# Residue replacements in a minibinder against proteasome assembly chaperone 4

The target is proteasome assembly chaperone 4 from Culicinae mosquitoes, and the sequence used here may be one domain of it. The site is a largely hydrophobic surface of β-strands bordered by loops. A 93-residue minibinder meets it with strands, a loop and a helix.

Target sequence: MATLLPSNFSSHLCSVEVCDVQYNMRILKMKDSVFIYIGENKAENFDEMAMALPTETSEICSTTIMGEVVGCGSEDLAQKLARKLKKQVYLSANVPNDRIVRPSIERKLFEEINNNRECF

Starting binder: GKSTTEYESGDVYIRVEKERLPDGTEKFIISLYVRRDPDDPDEFFLLLSLTILINRDEKTITATLEPNADASNAPVSASALDIFFELVAELIN

Structure prediction before any mutation:
């Protein structure tokens, strides 16, 4: 058998409905990183993106790559995701800054990770 | 050598640039463009690019995703990211 590189790129789609609005979560798994996009089904935008990665000391380094630096929900969530997944995360979470919607979307995303870890 | 492949479907345009570097590393740059202004059918804006470096001898793959900050507020159709993700998986797998 020829030497093969591990194939670790795959895509995954899931969704959640909150207050009668459908949000899609689109995941591109890469070898040592993952890109997660979240947007409203009928009005998907590309407004922000953050990156986070774990360090050797278990601290998370993160930065906002695009969008508002202060109050960027994508950076906060990217930190949580990098901590959970123990890998580099690019996150574009284009969702309302709403105290009901955002926690619901985050909950569904973590449920998806727990149930389908191989997709991340 | 170098090669470039282009894919276009509706409001989505994807450019794939492949280059073999002197150390044998394969470099892919996959750029996703979207049509921002429906009234200007020739105007595609870069939304994001993905650079993938594959070294088969060292069995390493690295990926760097870069958004275009100037494309903020660009609408992203449901199919644009699906097309982009499927293409990336086909190219690398």
């Amino acid at each position: 058998m020829a030497t093969l590189l591990p194939s670790n790129f795959s895509s995954h789609l899931c969704s959640v409905e909150v207050c009668d609005v459908q949000y899609n979560m689109r995941i591109l798994k890469m070898k040592d990183s993952v890109f997660i996009y979240i947007g409203e089904n009928k009005a998907e935008n590309f407004d922000e993106m953050a990156m986070a990665l774990p360090t050797e000391t278990s601290e998370i380094c993160s930065t906002t790559i695009m969008g508002e630096v202060v109050g960027c929900g994508s950076e906060d969530l990217a930190q949580k995701l990098a901590r959970k997944l123990k890998k580099q995360v690019y996150l574009s979470a284009n969702v309302p800054n709403d105290r009901i919607v955002r926690p619901s979307i985050e909950r569904k995303l973590f449920e998806e990770i727990n149930n389908n870890r191989e997709c991340f | 050598g170098k090669s470039t492949t282009e894919y276009e479907s509706g409001d989505v345009y994807i450019r794939v640039e492949k280059e073999r570097l002197p150390d044998g590393t394969e470099k892919f740059i996959i750029s996703l463009y979207v049509r921002r202004d429906p009234d200007d059918p020739d105007e595609f804006f870069l939304l994001l690019s993905l650079t993938i470096l594959i070294n088969r001898d060292e069995k390493t793959i690295t990926a760097t995703l870069e958004p275009n900050a100037d494309a903020s507020n660009a609408p992203v159709s449901a199919s644009a990211l699906d097309i982009f993700f499927e293409l990336v998986a086909e190219l690398i797998n």

All structures and outcomes here are computed, and none has been confirmed by experiment. Each trial is made from the best design so far and compared with it. Replacements are always in the binder.

## Trial 1: P67->V and F85->L

Binder P67, in a strand, lies against target F46, M49, I65 and M66. F85, in the helix, rests on target S11, R26, I27, L28 and F35.

The pair is predicted to bind far worse and is dropped. No reliable pose emerges, so there are no new contacts to read. Both replacements reshape well-packed side chains, and this trial cannot divide the blame.

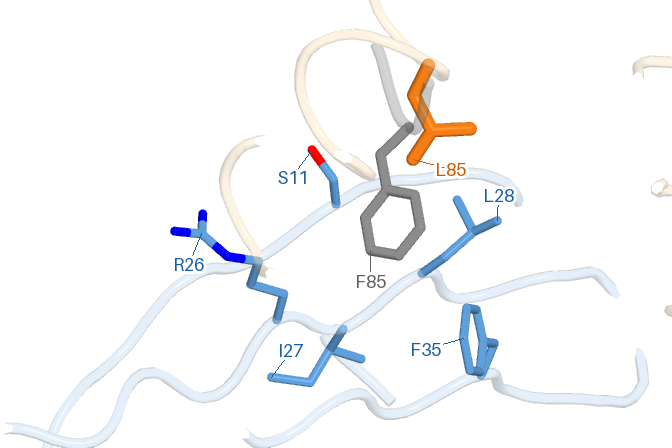
F85->L, laid onto the earlier pose near target R26, L28 and F35, with the old side chain gray, the new one orange and target residues blue. Only one of the repeated predictions is pictured each time, with dashes for its possible hydrogen bonds; some don't hold up in repeat predictions, and the text doesn't count them.

## Trial 2: I92->V

Near the end of the binder's helix, I92 touches target F9.

The replacement is computed to be favorable and is kept. V92 still touches F9, while binder N93 stops packing against that ring. The shorter side chain may fit more comfortably, but the contacts offer no clear explanation.

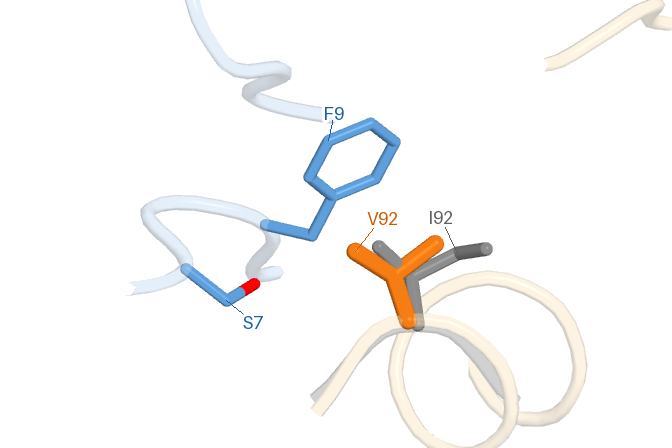
I92->V beside target S7 and F9.

## Trial 3: L65->F

Binder L65, in a strand, packs against target F35, M49 and Y90, and its backbone hydrogen-bonds to Y90.

This variant comes out behind in the prediction. F65 keeps F35 and Y90 and reaches target M30, but loses M49 and the hydrogen bond. Binder L48 and L50 also lose their respective contacts with target F35 and M30. The ring probably crowds a cluster that leucine already fills.

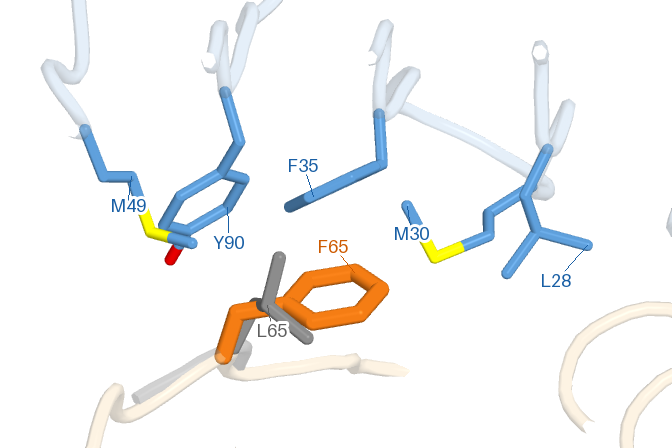
L65->F among target M30, F35, M49 and Y90.

## Trial 4: N73->G

N73, in the binder's loop, makes backbone hydrogen bonds with target F46 and D47.

Glycine is predicted to strengthen binding and is carried forward. The backbone pairing with F46 survives, though the D47 bond goes. Binder S72 now touches target M66, and binder I61 touches target S7. Glycine allows backbone angles that other residues resist, which may help the loop settle.

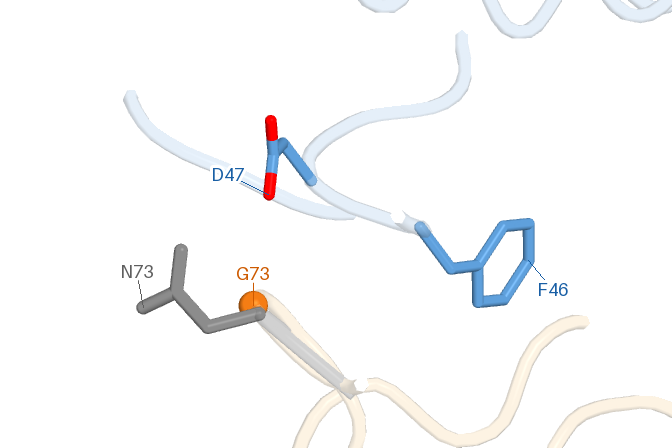
N73->G next to target F46 and D47.

## Trial 5: L47->Y and S77->R

Binder L47, in a strand, leans on target F46, while S77 in the loop only grazes target E44.

Together they are computed to be unfavorable. Y47 still meets F46, and R77 forms no salt bridge with E44. Contacts shift elsewhere, with binder L48 leaving target F35. The added bulk may disturb the packing, though neither replacement can be singled out.

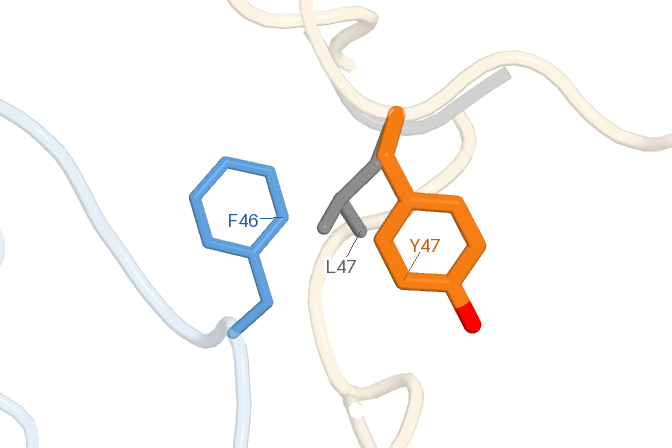
L47->Y against target F46.

## Trial 6: D82->Y

D82, in the binder's helix, forms a salt bridge with target R26.

Tyrosine is predicted to weaken binding greatly, and the complex has no dependable pose. Losing the negative charge opposite R26 is a likely cause, and the large ring may also be hard to accommodate.

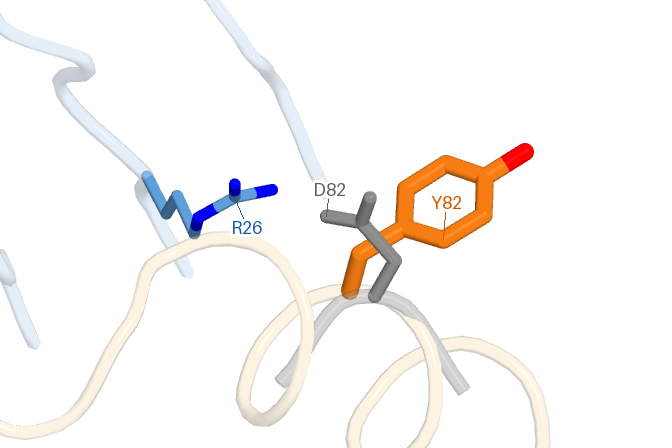
D82->Y near target R26, with the variant laid onto the earlier pose.

## Trial 7: P75->N and L81->V

P75, in the binder's loop, brushes target E44 and N45. L81, in the helix, packs against target R26 and Y37.

The variant comes out far behind in the prediction. Both new residues keep the same partners, but binder L65 loses its hydrogen bond to target Y90, V76 leaves target F46, and I61 leaves target S7. A looser loop or a shorter helix side chain could unsettle the fit, and their effects cannot be separated.

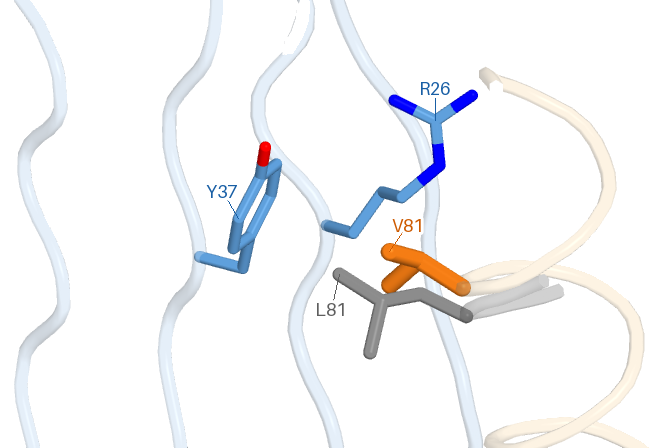
L81->V beside target R26 and Y37.

## Trial 8: S72->K

Binder S72, in the loop, touches target M66 and hydrogen-bonds to the backbone of target D47.

Predicted binding is essentially unchanged, so serine stays. K72 lies along target D47, M66 and G67 and forms a salt bridge with target E68. However, serine's hydrogen bond is gone and binder V76 leaves target F46. Gains and losses may cancel, and exposed salt bridges often add little because water competes for the charges.

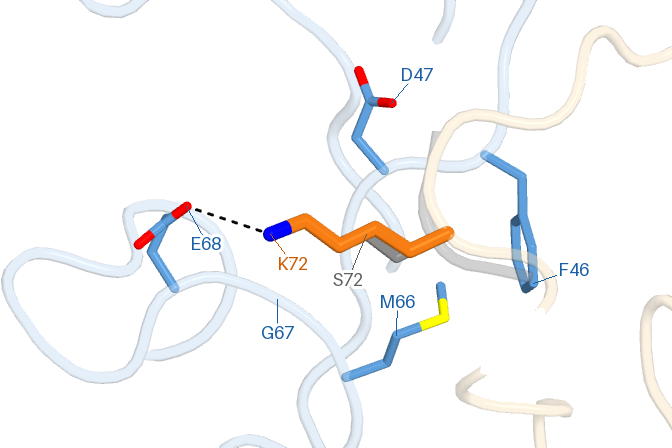
S72->K near target D47, M66, G67 and E68.

## Trial 9: P75->E and L81->I

Again, binder P75 lightly touches target E44 and N45, and binder L81 rests on target R26 and Y37.

This pair comes out level in the prediction and is not kept. The new residues retain those contacts, while binder V76 trades target F46 for Y37 and E44. Proline is evidently dispensable in this combination. Isoleucine may preserve bulk that valine lacks, but trial 7 also differs at position 75, so that remains uncertain.

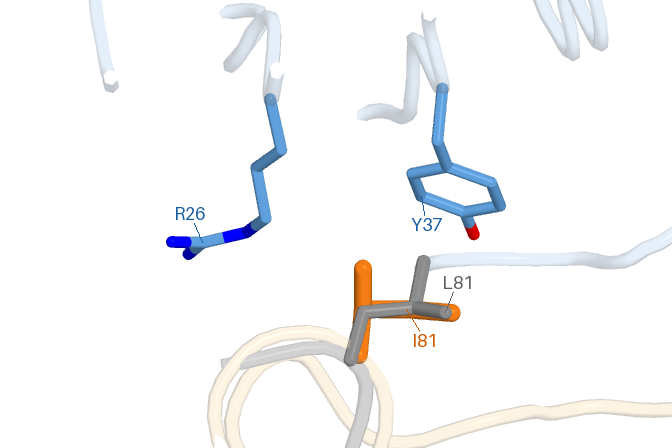
L81->I beside target R26 and Y37.

## Trial 10: I61->E and A89->I

Binder I61, in a strand, contacts target S7, F9 and K31. A89, in the helix, scarcely reaches target F9.

The pair is predicted to bind better, and both replacements join the best design so far. I89 packs against target F9, S10, S11 and L28. E61 keeps F9 and K31 and hydrogen-bonds to the K31 backbone. Binder K59 and A63 gain backbone hydrogen bonds to target K31 and Q88, respectively, and A63 now touches target M30. Filling space beside the helix and securing the strand could both help, but neither replacement is tested alone.

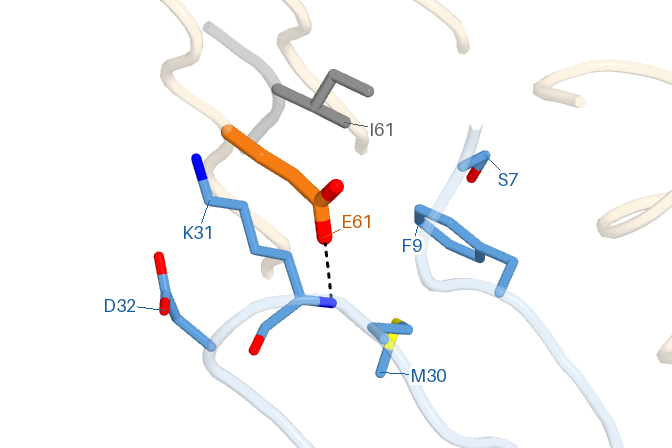
I61->E near target S7, F9 and K31.

## Trial 11: L91->V

L91, in the binder's helix, has no lasting contact with the target.

The replacement is computed to be neutral, and leucine stays. V91 also makes no steady contact. Binder I54 gains a contact with target F9 while N93 loses its hydrogen bond to that residue's backbone, apparently an even exchange.

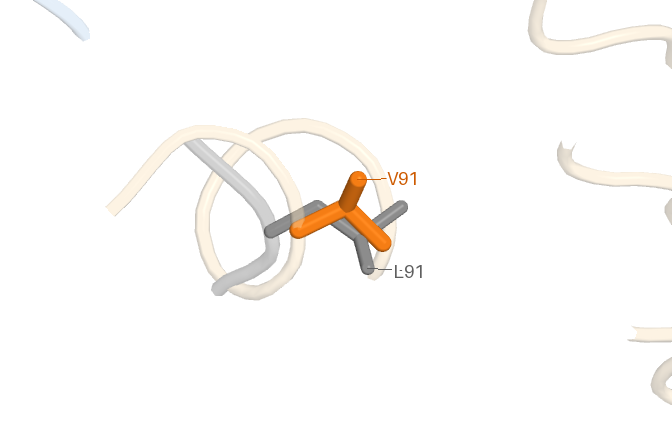
L91->V, with no target residue close enough to draw.

## Trial 12: E66->T

Binder E66 lies in a strand between L65 and P67 and does not consistently touch the target.

Threonine leaves predicted binding about the same and is not adopted. It makes no steady contact either. Side chains alternate sides along a strand, so this one probably points away from the interface.

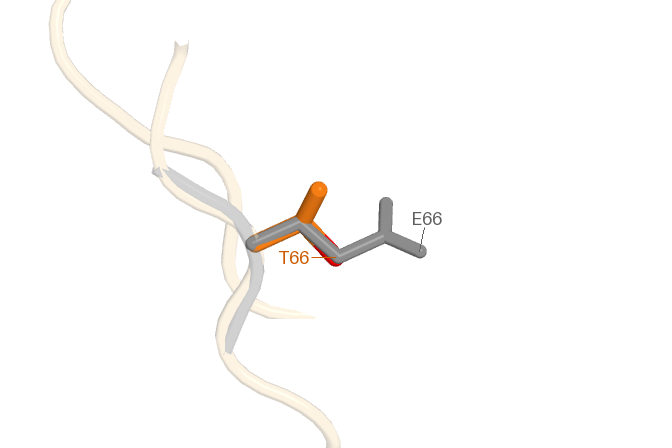
E66->T, with no target residue within drawing range.

## Trial 13: S72->Y

Binder S72 still touches target M66 and hydrogen-bonds to the backbone of target D47.

The variant ties in the prediction, so serine remains. Y72 lies against target D47 and G67, giving up M66 and the hydrogen bond, and binder V76 leaves target F46. Since serine, lysine and tyrosine fare alike, this position seems tolerant.

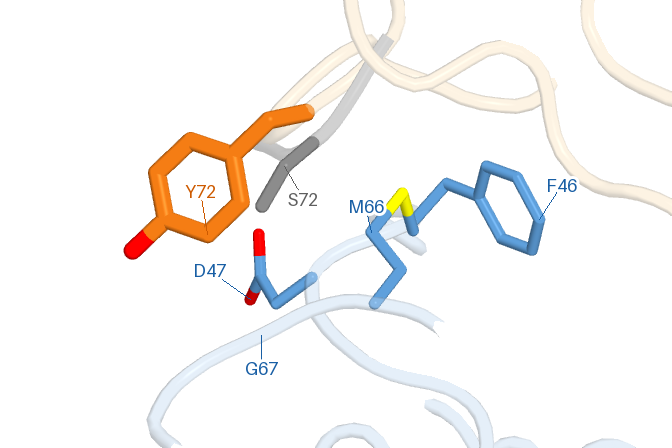
S72->Y near target D47, M66 and G67.

## Trial 14: A63->W

Binder A63, in a strand, touches target M30 and makes a backbone hydrogen bond to target Q88.

Tryptophan is computed to be strongly unfavorable. W63 packs against target M30, S33 and Y90 and hydrogen-bonds to S33. Yet the Q88 bond disappears, as do the bonds from binder K59 and E61 to target K31 and from binder L65 to target Y90. The ring probably wedges the strand away, costing more than its own contacts provide.

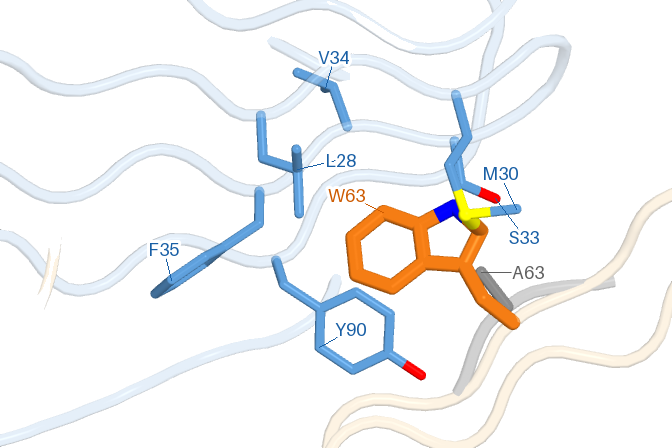
A63->W among target M30, S33, F35 and Y90.

## Trial 15: P67->V

Binder P67 nestles among target F46, M49, I65 and M66.

Valine is predicted to bind worse. It keeps F46, M49 and I65 but misses M66, and binder A63 loses its hydrogen bond to target Q88. Proline's compact ring and fixed backbone probably suit this spot. The setback is smaller than in trial 1, suggesting that F85->L contributes there, although the underlying designs differ.

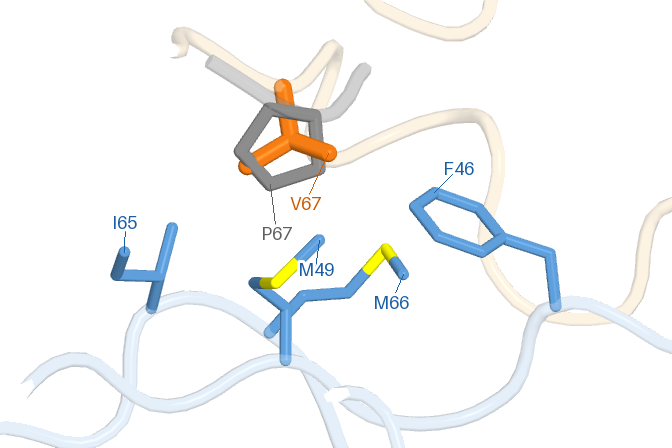
P67->V among target F46, M49, I65 and M66.

## Trial 16: F85->Q

From the binder's helix, F85 covers target S11, R26, I27, L28 and F35.

Glutamine is predicted to weaken binding sharply. Q85 finds no steady contact and the pose shifts, breaking binder contacts with target F9, F46 and Q88. The broad hydrophobic ring likely anchors the helix, a role that the leucine of trial 1 may also fill poorly.

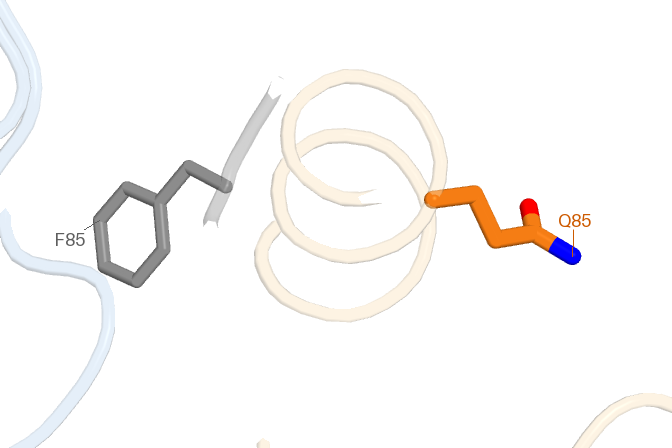
F85->Q, with the old binder laid onto the new pose and no target residue close enough to draw.

## The final design

The overall best design comes from trial 10 and carries I61->E, N73->G, A89->I and I92->V. It is predicted to bind far better than the start, with a confidently modelled interface.

Final binder: GKSTTEYESGDVYIRVEKERLPDGTEKFIISLYVRRDPDDPDEFFLLLSLTILINRDEKTETATLEPNADASGAPVSASALDIFFELVIELVN

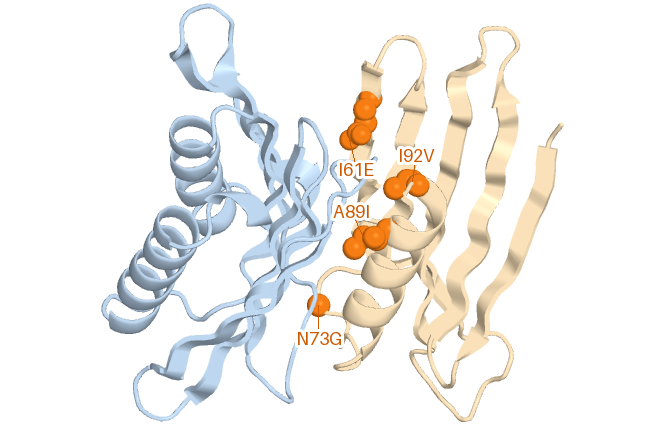
The final complex, with the target pale blue, the binder pale orange and side chains that differ from the start as orange spheres.

## What this target wants from a binder

Along the binder's helix, the predictions favor phenylalanine at 85 over target L28 and F35, aspartate at 82 opposite target R26, and valine at 92 beside target F9. Leucine at 81 suits target R26 and Y37, with isoleucine apparently tolerated. Isoleucine at 89 and glutamate at strand position 61 are favored as a pair.

Along the binder's strand, they favor a close fit: alanine at 63, leucine at 65 and proline at 67, with backbone hydrogen bonds to target K31, Q88 and Y90. In the loop, they favor glycine at 73, within a stretch that pairs with the backbone of target E44 and F46. Binder positions 66, 72 and 91 accept the alternatives tried without benefit.

The predictions argue against large rings at binder positions 63 and 65, tyrosine in place of the charge at 82, valine at 67 and glutamine at 85. A new side-chain contact is a poor trade when it costs the surrounding packing and backbone hydrogen bonds.